The target is a cupin domain-containing protein from Reichenbachiellaceae.

Target sequence: MEVIRSIKSELIDSNRPIAKAIHKTDCGSTMCIGFNREMKLNEHVTHKPTTLLVLYGSIIYSEKAKTLQLDQLDQYKIPISMPHTVEAREDSMILLMQG

Starting minibinder sequence: NEKEKYVFESPRGSVKLTRKEIEKFLSVLKKMKKEGKKVGVFDAGNGFIRIDYDPDEGEVDVIYLPNLIADTAIDEVIELLEKLLQ

Backbone model:
């Protein structure tokens, strides 16, 4: 089963975002994360170079002094060790490419 | 006690957990292994940890959302957590 379809299936009855590793290497990974509208990732950091890409939907990315709306196909390079949150404005699917 | 933090660490990453969170992590893993349950989730820090378990390979992905913090044998994770409680 394809990872994105599996995430969508799990989201039907979930009260939390659903994340799965879609690709792994020795040096890094790509995480795919699905959201129902208004779901969020509470404040966290990343410890590796990370690019966020919106596959579909719309999310609000917030870090210290910056808040961005990222829509379908937008991307953003998350600074290492920068505390941030993500909140879905609508049903959304994102990739976090780390490594 | 509840204020004490332990470091769960692997080559992929690490997370600081309270003793209660380590006990929950163990409980979830042991239940997953006994029942062949492929997904486990528990609250940790200001978020949650998700465990994806492959019973055929005996391996887990441990995700402190959104970070993959371990991908190794379920028994190795159990053993590491048990040592942290010692």

All structures and all effects of sequence changes described here are computed predictions, not measurements.

The edit Y6K is predicted to be favorable for binding. Position 6 lies in the binder's first strand, and neither the tyrosine nor the lysine makes steady contact with the target. The differences appear elsewhere: binder P66 now rests against target I33, and binder L68 against target M31. Any benefit is presumably indirect, and the contacts do not show how it arises. Y6K is carried forward into the parent sequence, the best design so far and the one against which each new mutant is compared.

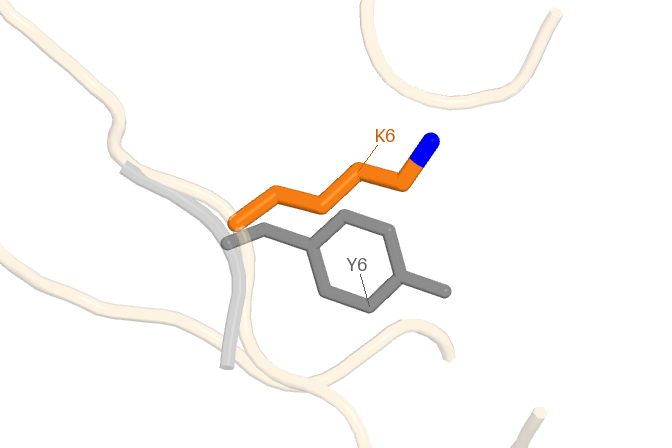
Close-up of Y6K, with the old side chain in gray and the new one in orange; target residues, blue in these close-ups, are too distant to be drawn here. Only one of the repeated predictions is pictured each time, with dashes for its possible hydrogen bonds; some don't hold up in repeat predictions, and the text doesn't count them.

With F48Y, the binder is expected to grip the target about as tightly as the parent sequence does. The phenylalanine, in the fourth strand, lies against target R16. Tyrosine preserves that contact and adds a hydrogen bond to the backbone of target P17. A new hydrogen bond need not bring a net gain, since both partners must give up bonds to water to form it, and that may be the case here. F48 stays.

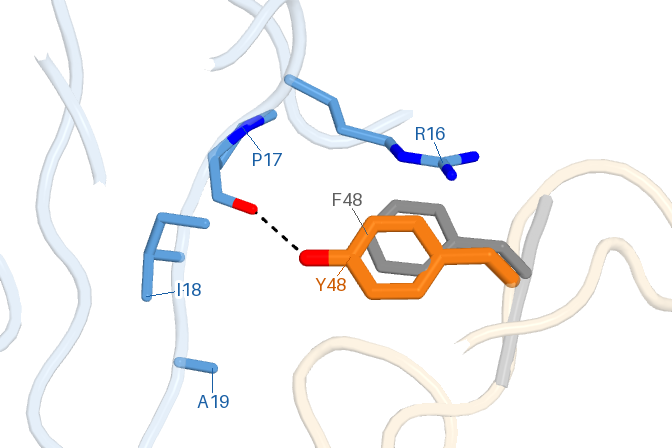
Position 48 in the F48Y mutant, with target R16, P17, I18 and A19.

Judged against the parent sequence, the D52N mutant has a firmer predicted hold on the target. The aspartate, also in the fourth strand, only grazes target A19 and K20, whereas asparagine forms a hydrogen bond to the backbone of A19. Binder R50 gains a bond to that same backbone, although the contacts of binder P66 with target I33 and of binder L68 with target M31 drop away. Asparagine is nearly the same shape as aspartate, but it is uncharged and can donate hydrogen bonds as well as accept them, which probably makes it the better partner for an exposed stretch of backbone. D52N joins Y6K in the parent sequence.

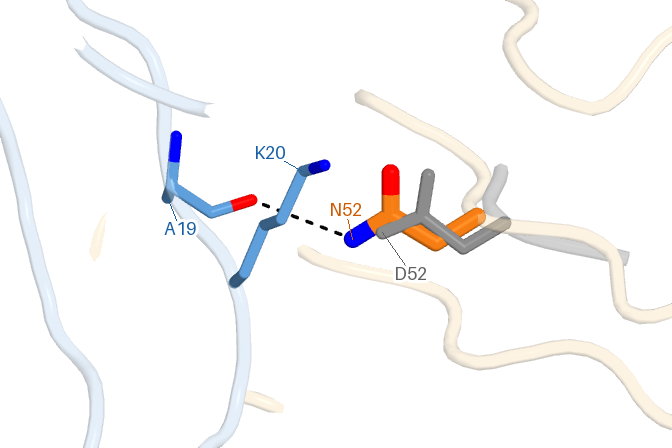
The D52N edit beside target A19 and K20.

The computed affinity of the R12Q mutant decreases sharply. From a binder loop, R12 lies along target K24 and forms hydrogen bonds to the backbone of target T25 and G28. Glutamine does none of this and merely brushes target K48, while binder P66 loses contact with target L41. Arginine carries several hydrogen-bond donors at the end of a long side chain, and the shorter, neutral glutamine seems unable to stand in for it at this target loop. The parent sequence keeps R12.

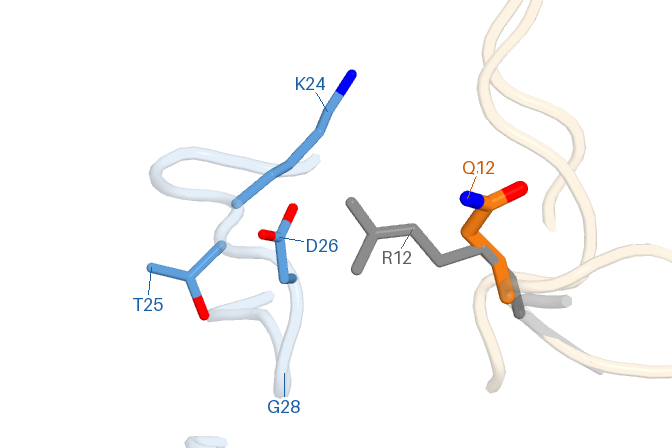
The R12Q edit and target K24, T25, D26 and G28.

For D71I, the model's verdict on binding is detrimental. D71, in the sixth strand, both rests against target K24 and forms a salt bridge with it. Isoleucine still touches the lysine but has no charge to pair with it. Elsewhere, binder L65 gains contact with target I33, but binder P66 leaves target L41 and binder N67 loses its hydrogen bond to target Q98. The likely lesson is that nonpolar contact with this lysine cannot replace an opposite charge. The edit is dropped.

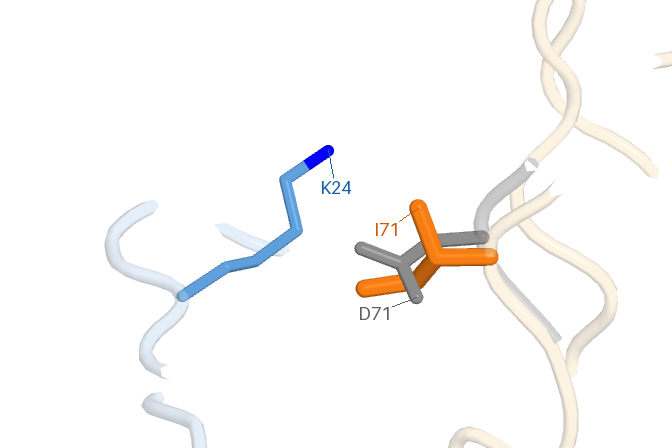
Position 71 in the D71I mutant, next to target K24.

The R12W mutant is predicted to be a far worse binder than the parent sequence. Tryptophan lies against target K24 and T25, but it does not reproduce the arginine's hydrogen bonds to the backbone of target T25 and G28. Binder N52 also loses its bond to target A19, and binder P66 its contact with target L41, while binder L65 picks up target I33. A polar amide and a large aromatic ring thus fare similarly at position 12. Their shared defect suggests that the backbone hydrogen bonds, perhaps helped by the positive charge, matter more than filling the space. R12 is again retained.

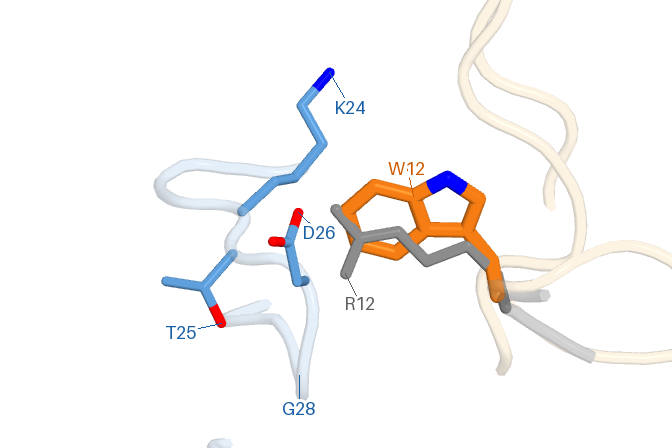
The R12W edit, shown with target K24, T25, D26 and G28.

D43Q is neutral for binding in the prediction. D43, in the third strand, forms a salt bridge with target R16, and the glutamine has no steady contact with the target at all. Binder N46 also loses its hydrogen bond to the backbone of target E43, and binder F48 and L65 both leave target P17, while binder P66 gains target I33. The contacts do not explain why these losses cost so little, though salt bridges exposed to water often contribute only modestly. With nothing gained, D43 remains.

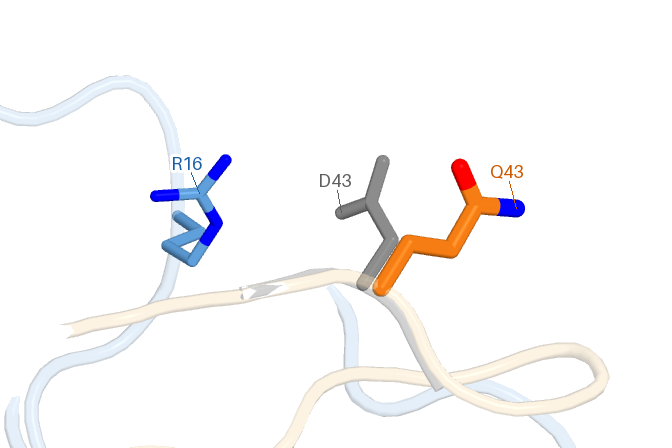
The D43Q edit opposite target R16.

Once L68Y is made, the binder is expected to grip the target more loosely than the parent sequence does. L68, in the sixth strand, rests on target K24. Tyrosine spreads across target A21, K24, S29 and M31 and forms a hydrogen bond to K24. Binder R12 adds a backbone hydrogen bond to target K48, and binder L65 reaches target I33. Against these gains, binder P66 loses target L41 and binder N67 loses its bond to target Q98. The larger ring may be accommodated only by shifting its neighbors, so that a fuller set of local contacts makes a poorer interface overall. Leucine is kept.

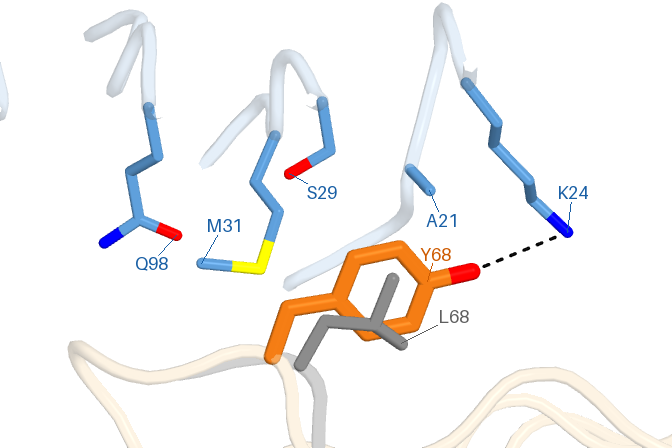
The L68Y edit among target A21, K24, S29, M31 and Q98.

Compared with the parent sequence, the R50E mutant has a looser modelled hold on the target. R50, in the fourth strand, has mixed surroundings: it forms a salt bridge with target E10 and a hydrogen bond to the backbone of target A19, but sits close to the like charge of target K20. Glutamate keeps a bond to A19 and also lies against it, yet now places a negative charge near E10. Binder N52 gains a hydrogen bond to target K20, and binder P66 and L68 regain target I33 and M31, while binder N46 and F48 lose their contacts with target E43 and P17, respectively. Pairing with E10 appears to be worth more than escaping the repulsion from K20. The edit is not carried forward.

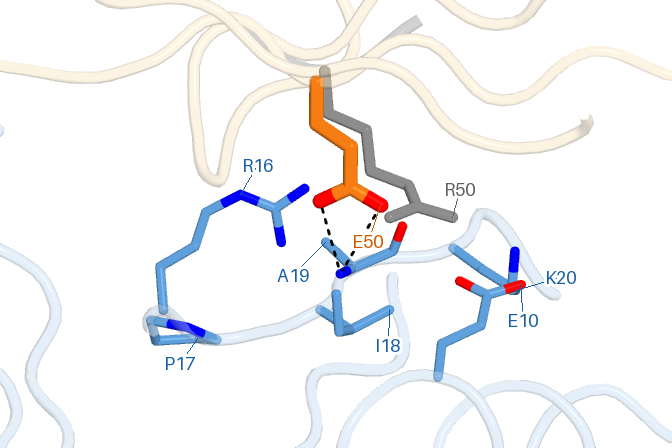
The R50E edit, with target E10 and the stretch from R16 to K20.

The predicted affinity of the F48L mutant is maintained. In the current parent sequence, F48 touches both target R16 and P17, and leucine touches only R16. Binder P66 and L68 gain contact with target I33 and M31, while binder N46 loses its bond to target E43 and binder L65 leaves target A19. Phenylalanine, tyrosine and leucine all lie against R16 with similar results, which suggests that this position can use a sizable hydrophobic side chain without needing an aromatic ring. F48 stays in place.

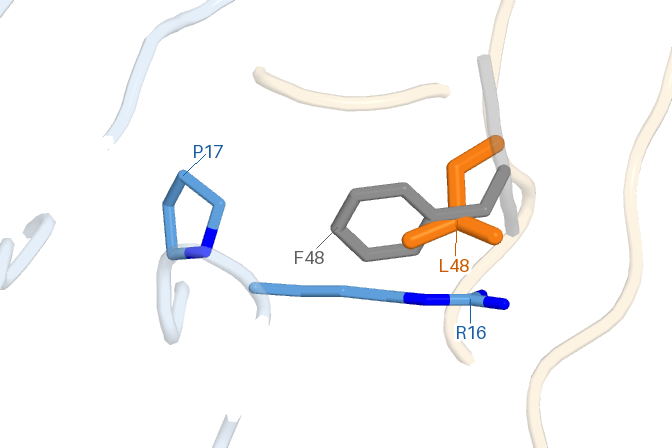
Position 48 in the F48L mutant, beside target R16 and P17.

D61N is judged strongly detrimental to binding by the model. D61, in the fifth strand, forms a salt bridge with target K24. Asparagine still reaches the lysine, but only as a neutral hydrogen-bond partner, and binder P66 loses contact with target L41. Because the shape of the side chain hardly changes, the missing charge is the most plausible cause. The same substitution is favorable at position 52, where the new bond is to backbone; facing this lysine, the carboxylate appears to be what counts. The parent sequence keeps D61.

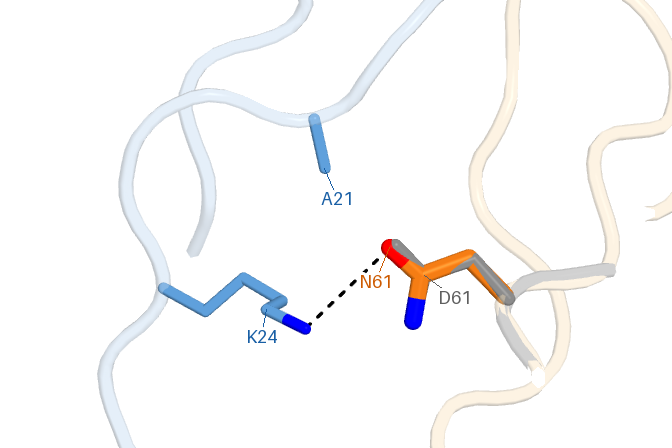
The D61N edit near target A21 and K24.

The V39K mutant is expected to be a much poorer binder than the parent sequence. V39, in the third strand, makes only glancing contact with target E10. A lysine might seem a natural partner for that glutamate, but the mutant yields no reliable model of the complex, so there are no new contacts to interpret. Valine favors strand structure, and its loss could disturb the binder itself, but this is conjecture. The edit is discarded.

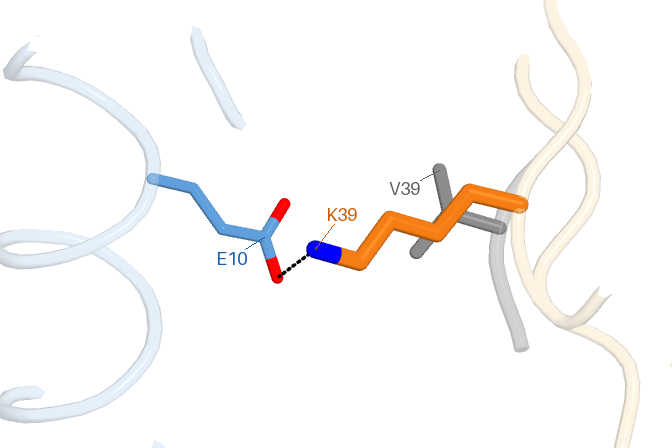
The site of the V39K edit, with target E10.

L65M is computed to be favorable for binding. L65 sits in the loop between the fifth and sixth strands and lies against target P17, A19 and L41. Methionine touches the same residues, and its neighbor, binder P66, gains contact with target I33. Being unbranched and more flexible than leucine, methionine may conform better to this nonpolar patch and let the loop settle against the target. L65M is added to the parent sequence, alongside Y6K and D52N.

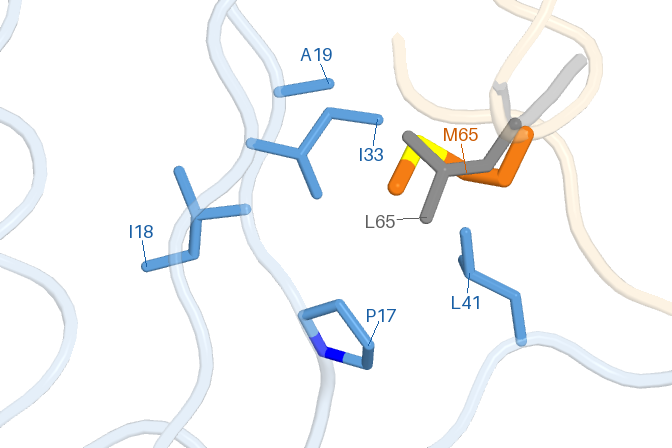
The L65M edit among target P17, I18, A19, I33 and L41.

With L68N in place, the binder is predicted to grip the target more loosely than the parent sequence does. Leucine now rests against both target K24 and M31, while asparagine keeps only the contact with M31. A small polar amide is probably a poor match for a methionine and the hydrocarbon stem of a lysine. Taken with the tyrosine mutant, this points to a site that suits a nonpolar side chain of moderate size. L68 is retained.

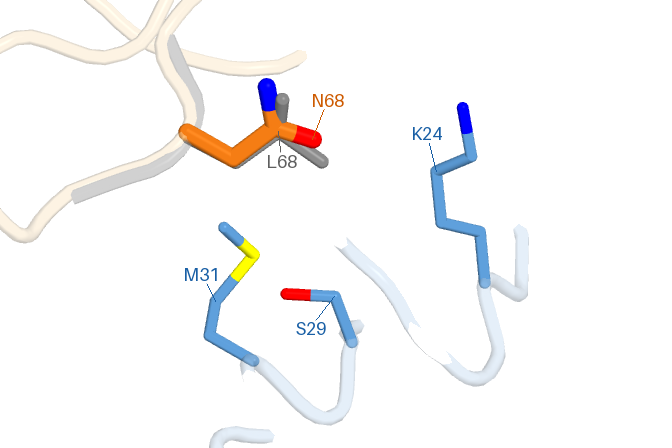
The L68N edit beside target K24, S29 and M31.

Set against the parent sequence, the R50Y mutant's computed hold on the target is looser. Tyrosine exchanges the arginine's salt bridge with target E10 for a hydrogen bond, and its bond to the backbone of target A19 for packing against target I18 and A19. The like-charge contact with target K20 disappears and binder N52 bonds to that lysine, while binder P66 loses target I33. Both glutamate and tyrosine relieve the repulsion from K20, and both give up the salt bridge, which supports the inference that a positive charge facing E10 is the valuable feature. R50 stays.

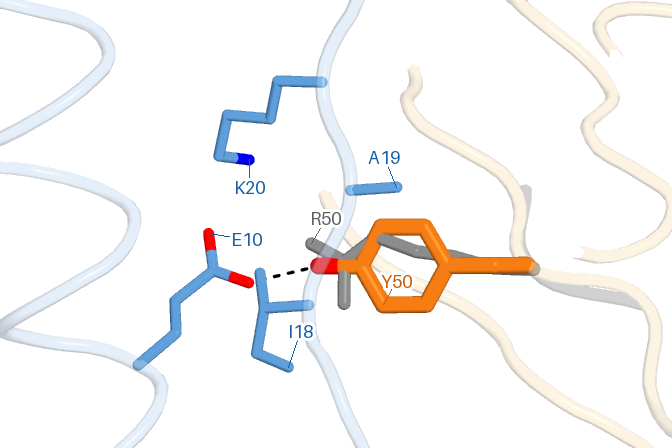
The R50Y edit, shown with target E10, I18, A19 and K20.

The modelled affinity of the P66Q mutant decreases. The loop proline nestles against target I33, L41, H44 and L96. Glutamine forms hydrogen bonds to target H44 and H84 and lies against target H44, T46 and L96, but it no longer touches I33 or L41. Binder M65 shifts away from target P17 and A19 toward target N42, binder F48 meets target L41, and binder R12 adds a backbone bond to target K48. Proline probably serves both to fill a largely nonpolar site and to hold the loop in a shape that positions M65, and the new polar contacts do not seem to compensate. P66 is kept.

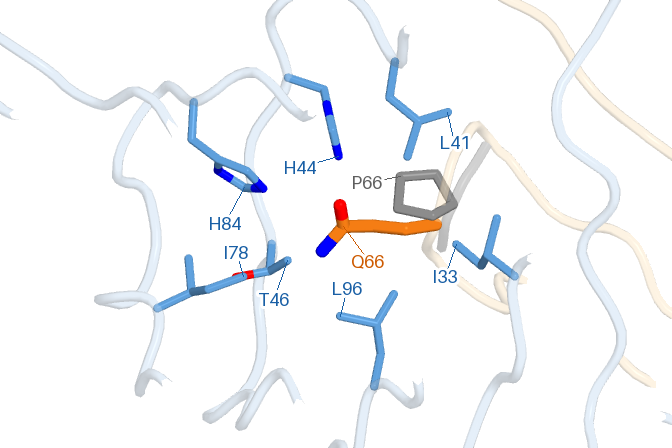
The P66Q edit among target residues including I33, L41, H44, T46, H84 and L96.

The best design overall carries Y6K, D52N and L65M. It is predicted to bind far better than the starting design, and its interface is modelled with confidence.

Final sequence: NEKEKKVFESPRGSVKLTRKEIEKFLSVLKKMKKEGKKVGVFDAGNGFIRINYDPDEGEVDVIYMPNLIADTAIDEVIELLEKLLQ

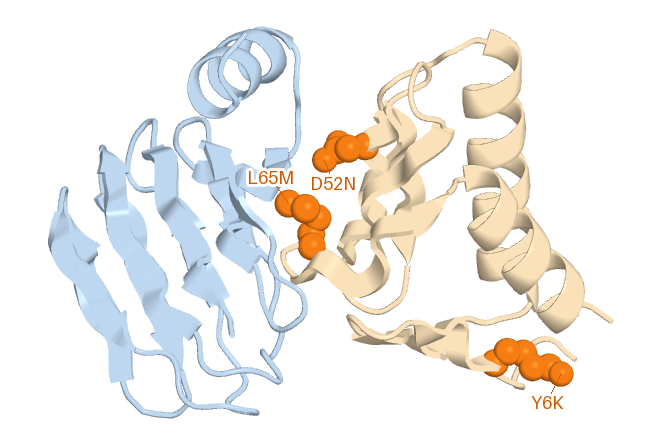
The whole final complex, with the target in pale blue, the binder in pale orange and the side chains that differ from the start as orange spheres.

The predictions favor a binder that surrounds target K24 with complementary groups: negative charges at binder positions 61 and 71, a leucine at 68 that also reaches target M31, and an arginine at 12 that extends to the backbone of target T25 and G28. R12 and D61 are especially costly to replace. Along the binder's fourth strand, the preference is for arginine at 50, paired with target E10, and a neutral amide at 52, bonded to the backbone of target A19. The nonpolar surface formed by target P17, A19, I33, L41 and L96 is best met, among the residues tried, by a flexible methionine at binder position 65 and a compact proline at 66. Binder V41, N46, I63 and N67 also contact the target but are untested.

Binder positions 43 and 48, both facing target R16, tolerate the substitutions tried, and lysine is favored over tyrosine at position 6 for no evident reason. The predictions weigh against removing the charges that face target K24 and E10, placing lysine at binder position 39, making position 68 bulkier or more polar, and trading the proline at 66 for a flexible polar side chain, even one that brings new hydrogen bonds.